Shaping a nanobody against a Uruburuella N-acetyltransferase

An arginine stood on a helix in the middle of our site, with an aspartate one turn away and leucines close by. The target was an N-acetyltransferase from Uruburuella, possibly just one domain of it, and the binder was a nanobody, numbered here sequentially along its chain.

The target sequence: MRNIQHQPEQHRFALMKDDEEIGYIEYRQNNGGWEITETRIMPDFRGQSLARLLVDHVISEADRQGLAISASCDYAEEVLARSGRG

The starting nanobody: QVQLQESGGGLVQPGGSLRLSCAASGRTLSDDNVSWFRQAPGKEREFVATAYAYLDYEFYADSVQGRFTVSRDNAKNTVYLQMNSLKPEDTAVYYCAIEEDEGYVPLNYYWGQGTQVTVSS

Predicted complex (target, then binder):
């Protein structure tokens, strides 16, 4: 089963393949929103645009919750900008 | 050889709807992330939407969220962009693309030829 799990107490989203975590995003809570600080996909799973999938998912979840979204991670910042949200 | 062909563009009045199609030959789209982009005259090409393959998940640019829907028909090897509540600012050539990236910037794209959408009274 493939899914993304939000771990709000850890300020983290995990990309799952069955019971295995294959990637993650970490963020910092700030006034009014989330700031993405790190994006990682495990080496064996790279090359499938999974990092972009994760960033897009976090953006969608922030939108759903009415939270501002920003990034200090260069990759996530670029993905935010292309979607009109950065 | 991978070839993508868009179709379904045309002239429509504000508030109208169109459905664009992106059909592929030389490649099976069911495992691909397929994105839509658009380019208006004198402007840079901009992102519209992505249909992800790893998860059944779609993502939209802020400017089209709630009005556009992307979907797949794997039996026809085709991805669609349903555009509702069209506005004059949606006027552009629309392109589909297969995006492959490894972190920073998309490294490889396979682009279609584009289809014109014009929203005008």
């Amino acid at each position: 089963m493939r899914n993304i799990q939000h771990q709000p107490e850890q300020h983290r989203f995990a990309l799952m393949k069955d019971d295995e975590e294959i990637g993650y995003i970490e963020y910092r809570q700030n006034n009014g929103g989330w700031e993405i600080t790190e994006t990682r996909i495990m080496p064996d799973f790279r090359g499938q645009s999974l990092a972009r999938l994760l960033v897009d998912h976090v953006i969608s979840e922030a939108d759903r919750q009415g939270l501002a979204i920003s990034a200090s991670c260069d990759y996530a910042e670029e993905v935010l900008a292309r979607s009109g949200r950065g | 050889q991978v070839q993508l062909q868009e179709s379904g563009g045309g002239l429509v009045q504000p508030g109208g709807s169109l459905r664009l199609s992106c059909a592929a030959s030389g490649r099976t789209l069911s495992d691909d992330n397929v994105s839509w982009f658009r380019q208006a005259p004198g402007k840079e090409r901009e992102f519209v939407a992505t249909a992800y393959a790893y998860l059944d998940y779609e993502f939209y640019a802020d400017s089209v969220q709630g009005r556009f829907t992307v979907s797949r028909d794997n039996a026809k090897n085709t991805v669609y962009l349903q555009m509702n509540s069209l506005k004059p600012e949606d006027t552009a050539v629309y392109y589909c693309a297969i995006e492959e990236d490894e972190g920073y910037v998309p490294l490889n794209y396979y682009w279609g030829q584009g289809t014109q959408v014009t929203v005008s009274s």

Every structure and every change in binding you will hear about came from computational prediction, with nothing measured. At the outset, the binder's CDR2 loop lay across the helix carrying target Arg52, Leu53 and Asp56, while CDR3 approached Arg52 and the neighbouring loop. Each step made its swaps on the running best.

We began in CDR2 with Leu55 to Pro and Tyr57 to Arg. The leucine had rested against target Arg2, Ile4 and Leu53. The tyrosine had covered target Leu53, Asp56 and His57, hydrogen bonding to Ser60 and the Asp56 backbone. When these swaps were introduced, predicted binding was greatly weakened. No reliable pose emerged, but proline may have distorted the loop, and arginine may have replaced the ring poorly.

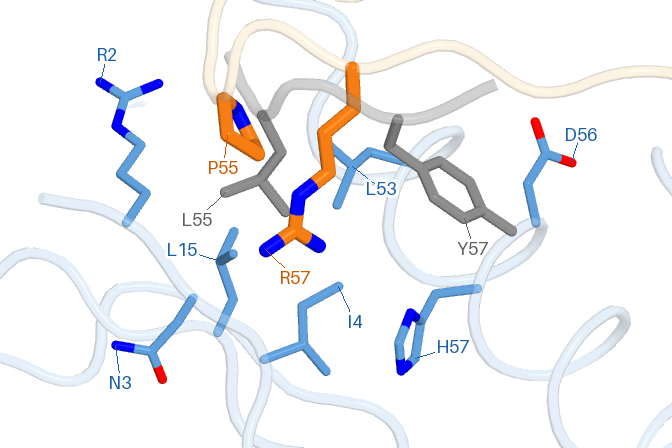
Leu55 to Pro and Tyr57 to Arg near target Arg2, Ile4, Leu53 and Asp56, with old side chains gray, new ones orange and target residues blue. Only one of the repeated predictions is pictured each time, with dashes for its possible hydrogen bonds; the description keeps to bonds found in a majority of the models.

Next came Glu99 to Asp, Glu102 to Asp and Gly103 to Phe, in CDR3. Glu99 had formed salt bridges with target Arg52 and Arg82, Glu102 had grazed target Gly47, and Gly103 had no lasting partner. Predicted binding strength seemed higher, and this became the running best. Asp99 kept the Arg52 bridge, while binder Asp101 picked up Arg82. Asp102 hydrogen bonded to the backbone of target Gly47, Gln48 and Ser49, Phe103 lay against target Ala51 and Tyr75, and binder Tyr104 reached target Ile41 and Arg46. CDR3 apparently sat more snugly, though no one swap could claim the credit.

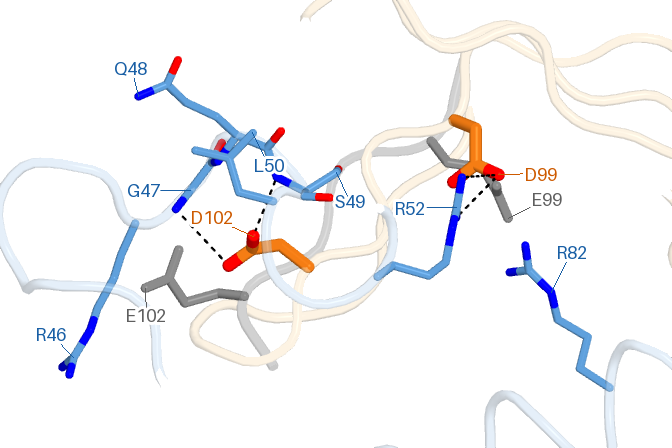
Glu99 to Asp and Glu102 to Asp beside target Gly47, Gln48, Ser49, Arg52 and Arg82.

The third step combined Tyr57 to His, Asp102 to Asn and Val105 to Pro. Tyr57 had lain along the target helix, Asp102 had held the Gly47 loop, and Val105 had only brushed that loop. Predicted affinity was sharply diminished versus the running best. The model could not place this variant with confidence; a smaller ring, a lost charge or a stiffer loop could each have contributed.

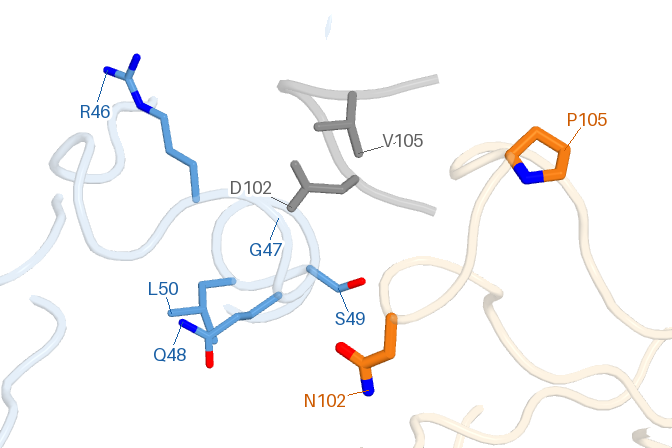
Asp102 to Asn and Val105 to Pro near target Arg46 through Leu50, with the variant laid onto the earlier pose.

Then we had Tyr57 to Pro, on the target helix, with Asp101 to Ser. Asp101 had paired with target Arg52 and Arg82 and bonded through its backbone to Ser49. With these swaps, the binder was expected to bind far less avidly. Its placement was uncertain. Proline offered neither the tyrosine's broad face nor its hydroxyl, and serine could not form salt bridges.

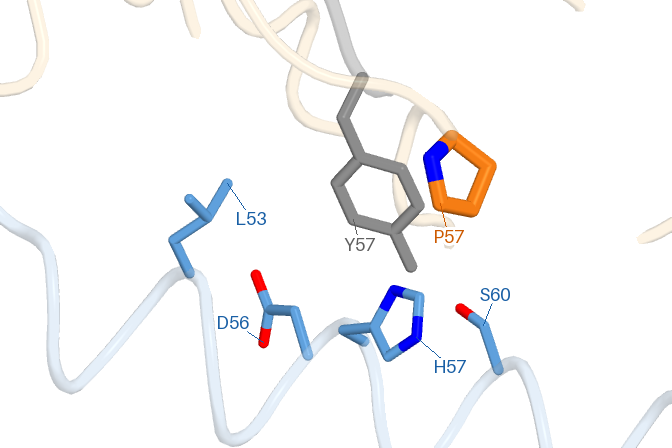
Tyr57 to Pro beside target Leu53, Asp56, His57 and Ser60.

Step five made Tyr52 to Trp, Leu55 to Ile and Asp101 to Asn. Binder Tyr52 had hydrogen bonded to target Arg52 and Asp56 and leaned on Leu53; Leu55 had met target Ile4, and Asp101 the Arg52 and Arg82 pair. In the prediction, the trio appeared to compromise binding severely, leaving no trustworthy pose. Each swap looked mild, yet together they altered bulk, branching and charge.

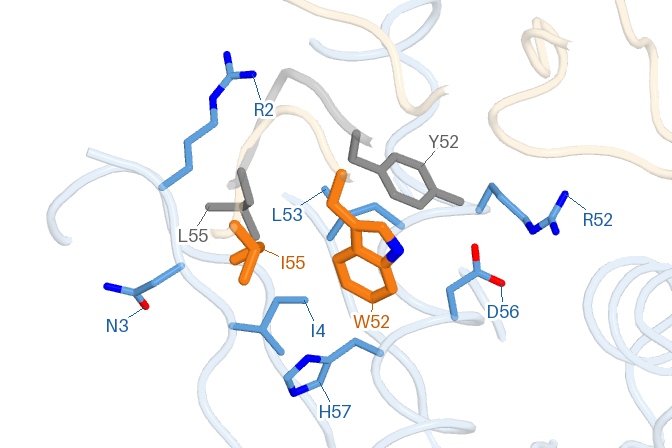
Tyr52 to Trp and Leu55 to Ile near target Arg2, Ile4, Arg52, Leu53 and Asp56.

Tyr52 to Arg, Tyr57 to His and Phe103 to Val followed. The binder's tyrosines had shared target Leu53 and Asp56, and its phenylalanine had touched target Ala51 and Tyr75. Judged against the running best, the modelled hold was much looser. Without a dependable structure, I could only suspect lost ring packing, or repulsion between the new arginine and target Arg52.

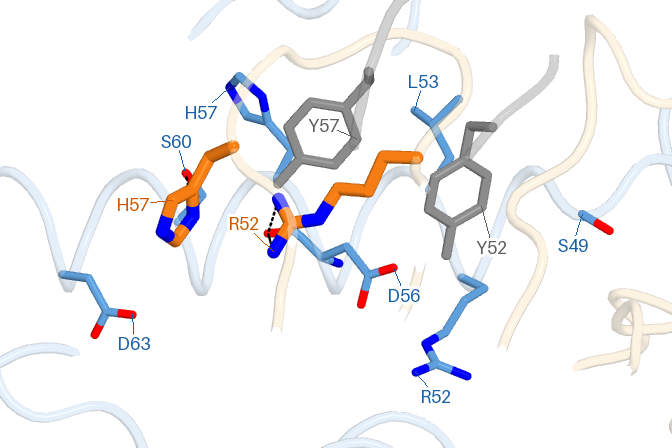
Tyr52 to Arg and Tyr57 to His near target Arg52, Leu53, Asp56 and Ser60.

Step seven paired Phe103 to Gly with Tyr104 to Ser. Phe103 had covered target Ala51 and Tyr75, while Tyr104 had lain against target Ile41 and Arg46, bonding to the Ile41 backbone. When these were introduced, computed binding was weakened. Both small residues merely skimmed target Tyr75, CDR2 contacts shifted, and binder Asp62 let go of target Ser83 and Arg85. This edge of the site seemed to favor larger side chains.

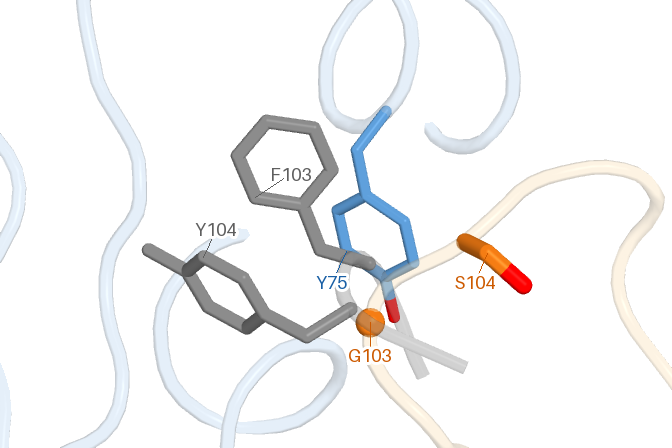
Phe103 to Gly and Tyr104 to Ser near target Tyr75, with the old binder laid onto the new pose.

Back in CDR2 came Tyr52 to Asn, Tyr54 to Arg and Tyr57 to Gly. Tyr54 had nestled against target Arg2, Leu50 and Leu53, and the other two had gripped the helix around target Asp56. Predicted binding strength seemed far lower than for the running best. No convincing complex formed, plausibly because so much aromatic surface had gone.

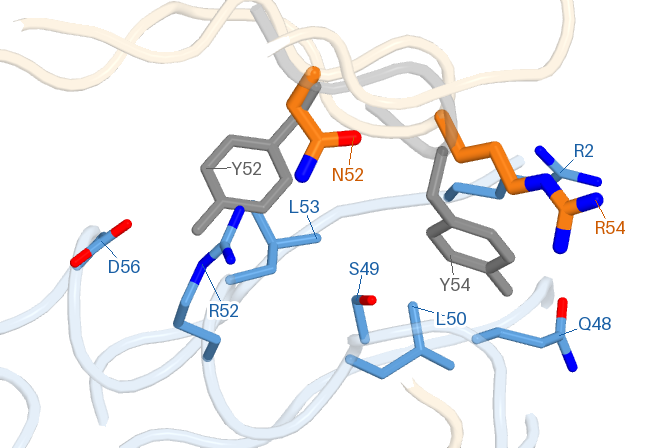
Tyr52 to Asn and Tyr54 to Arg near target Arg2, Leu50, Leu53 and Asp56, with the variant laid onto the earlier pose.

Step nine was Glu58 to Thr, at a CDR2 position without a persistent target partner. Predicted affinity was about level with the running best, and the swap was not kept. Threonine found no partner either, so the charge here probably mattered little.

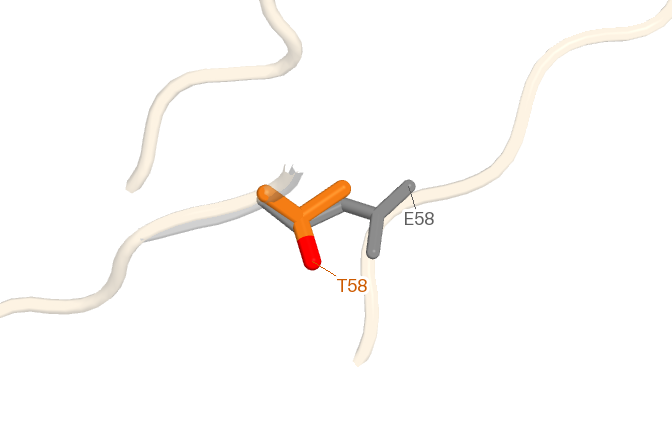
Glu58 to Thr, with no target residue near enough to draw.

Then came Tyr52 to His and Asp102 to Glu. The tyrosine had bonded to target Arg52 and Asp56, the aspartate to the backbone from target Gly47 to Ser49. With this pair, the binder was predicted to bind much less avidly. Glu102 extended its backbone bonds to target Leu50 and Ala51, but His52 lost the Arg52 hydrogen bond. Binder Asp101 lost its salt bridges, and binder Tyr57 its bond to the target Asp56 backbone. Local gains apparently could not pay for disturbing the centre.

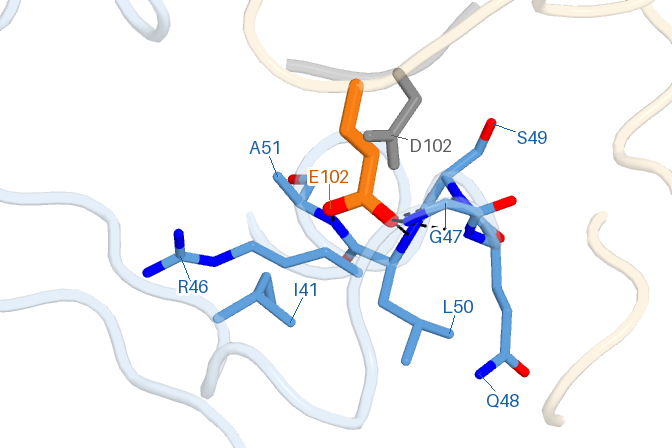
Asp102 to Glu beside target Ile41 and Arg46 through Ala51.

Step eleven brought Leu55 to His and Tyr104 to Phe. Leu55 had sat among target Arg2, Ile4 and Leu53, and Tyr104 had bonded to the target Ile41 backbone. As modelled, the pair appeared to compromise binding badly, and the pose was unresolved. Histidine may have been too polar for that greasy patch, or the tyrosine hydroxyl may have been missed.

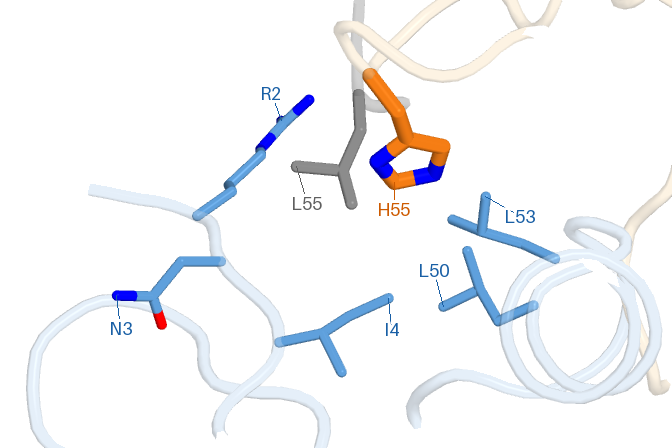
Leu55 to His near target Arg2, Ile4 and Leu53, with the variant laid onto the earlier pose.

Next was Leu107 to Gly, at a CDR3 residue that had made no regular contact with the target. The predicted hold was firmer, and this became the running best. Glycine stayed clear of the target too, and binder Asp101 lost its bridge to target Arg82, so the contacts did not explain the gain. Perhaps the loop settled more easily.

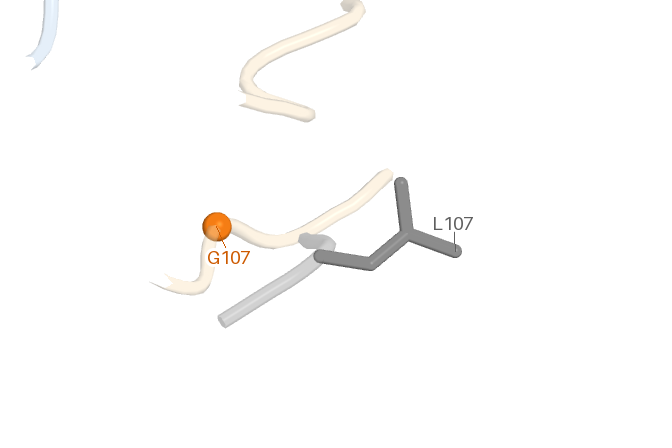
Leu107 to Gly, with no target residue within drawing range.

Asn33 to Ser, in CDR1, came with Tyr54 to Ile. Asn33 had by now only glanced off target Gln48, Ser49 and Arg52, while Tyr54 had contacted target Arg2, Ile22, Leu50 and Leu53. When both were introduced, predicted binding was heavily weakened. Ser33 had no steady partner, and Ile54 kept only the leucines, losing even the backbone bond to Arg2. Binder Tyr57 also left target Leu53. Isoleucine probably lacked the reach of a ring.

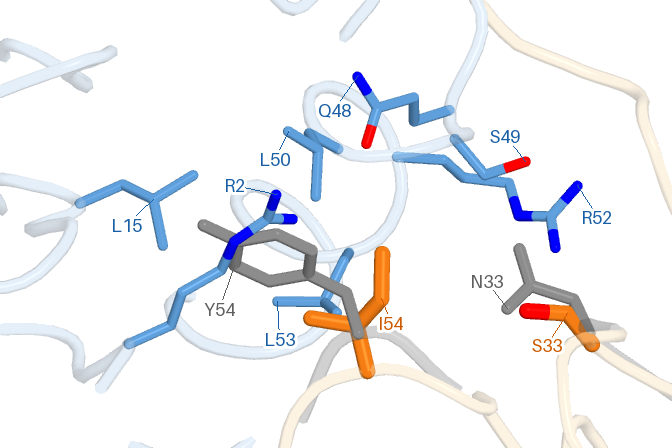
Asn33 to Ser and Tyr54 to Ile near target Arg2, Gln48, Leu50 and Leu53.

Step fourteen was Thr50 to Glu, in CDR2, where threonine had lightly touched target Arg52 and Arg82. Computed binding strength seemed far lower. Glu50 did bridge to target Arg52, but it sat near the equally negative target Asp56. Binder Asp101 lost its bonds to target Arg52 and Ser49, and binder Asp102 its bond to Gly47. The extra acid likely brought repulsion and competed for an arginine already engaged.

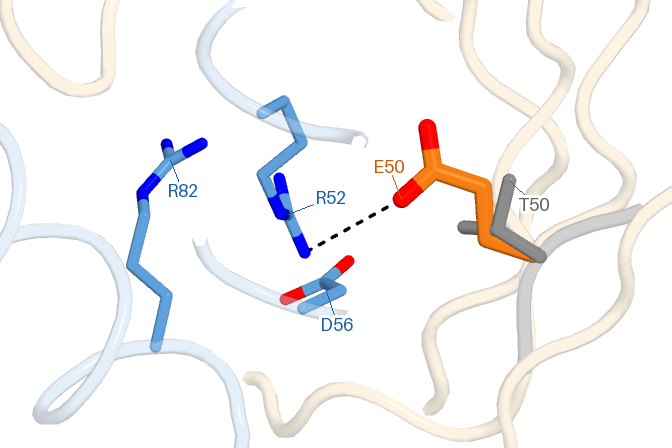
Thr50 to Glu among target Arg52, Asp56 and Arg82.

Then we had Tyr54 to Phe and Phe103 to Arg. The tyrosine had met target Arg2, Ile22, Leu50 and Leu53, the phenylalanine target Ala51 and Tyr75. Predicted affinity improved, giving a new running best. Phe54 traded Leu53 for target Leu15, while Arg103 kept the old packing and added a hydrogen bond to the target Thr39 backbone. Binder Asn33 and Asp101 gained hydrogen bonds to target Gln48 and Arg52, respectively. A less polar ring in a greasy pocket could have helped, as could arginine's polar tip.

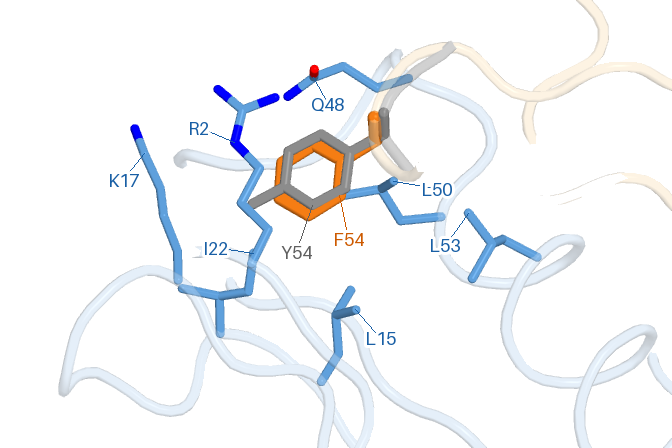
Tyr54 to Phe among target Arg2, Leu15, Ile22, Leu50 and Leu53.

Step sixteen made Asp102 to Thr, Arg103 to Gly and Tyr104 to Gly. These had bonded to the target backbone around Gly47, Thr39 and Ile41, respectively. With these swaps, the binder was expected to bind far less avidly. Thr102 only rested on target Gly47, Gly103 bonded through its backbone to target Tyr75, and Gly104 hardly made contact. Binder Asp101 released target Arg52. New contacts from binder Asp99 and Val105 apparently could not replace those anchors.

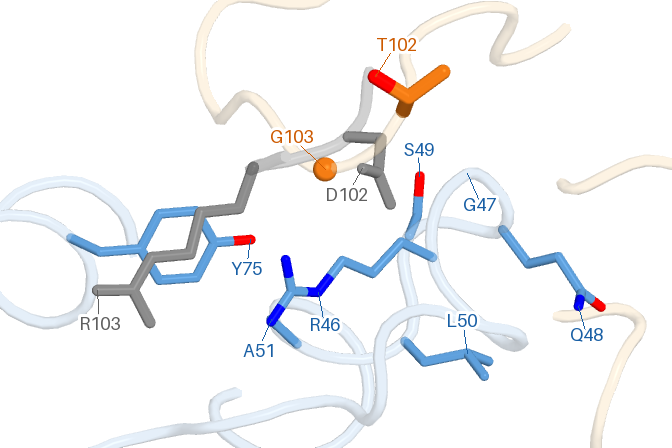
Asp102 to Thr and Arg103 to Gly near target Arg46 through Ala51 and Tyr75.

Ser35 to Lys, in CDR1, was joined by Phe54 to Leu. The serine had been just within reach of target Arg52, and the ring had filled the pocket by target Leu15, Ile22 and Leu50. In the model, this appeared to compromise binding greatly, with no credible pose. Lysine may have repelled Arg52, and leucine may have underfilled the pocket.

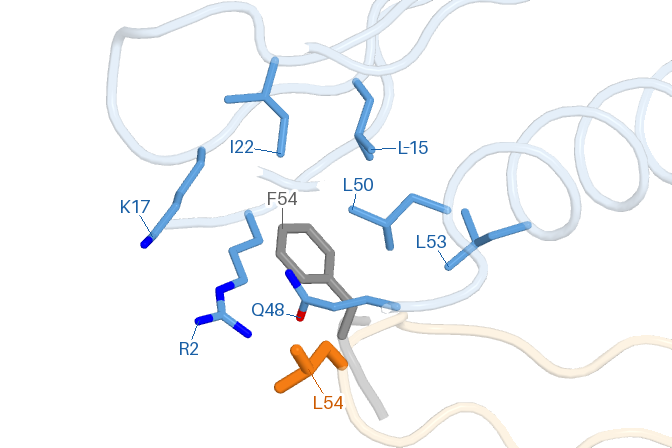
Phe54 to Leu near target Arg2, Leu15, Ile22 and Leu50, with the variant laid onto the earlier pose.

The overall best therefore came from step fifteen, carrying Tyr54 to Phe, Glu99 to Asp, Glu102 to Asp, Gly103 to Arg and Leu107 to Gly. It had a confidently modelled interface and was predicted to bind far better than the start.

Its sequence: QVQLQESGGGLVQPGGSLRLSCAASGRTLSDDNVSWFRQAPGKEREFVATAYAFLDYEFYADSVQGRFTVSRDNAKNTVYLQMNSLKPEDTAVYYCAIDEDDRYVPGNYYWGQGTQVTVSS

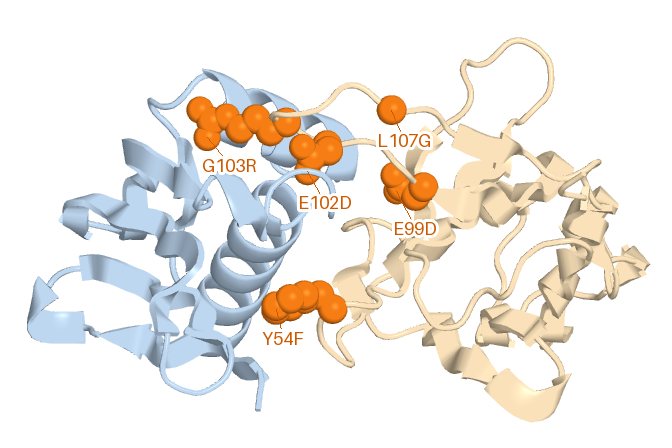
The whole final complex, with the target pale blue, the binder pale orange and side chains that differ from the start as orange spheres.

So what did this target want? The predictions favored an aromatic CDR2: binder Tyr52 and Tyr57 on the helix around target Leu53 and Asp56, with Phe54 and Leu55 on the adjoining hydrophobic patch. Binder Phe47, Phe59, Tyr60 and Asp62, never varied, met the target stretch from Arg82 to Arg85. In CDR3, the predictions favored aspartates at 99 and 101 for target Arg52, another at 102 for the Gly47 loop, large hydrogen-bonding side chains at 103 and 104, and glycine over leucine at 107.

They disfavored an acid at binder position 50, beside target Asp56. They also went against variants that replaced the tyrosines at 52 or 57, removed the ring at 54, changed Leu55, neutralized Asp101 or Asp102, or shrank 103 and 104, although those swaps always came in company and the blame remained shared.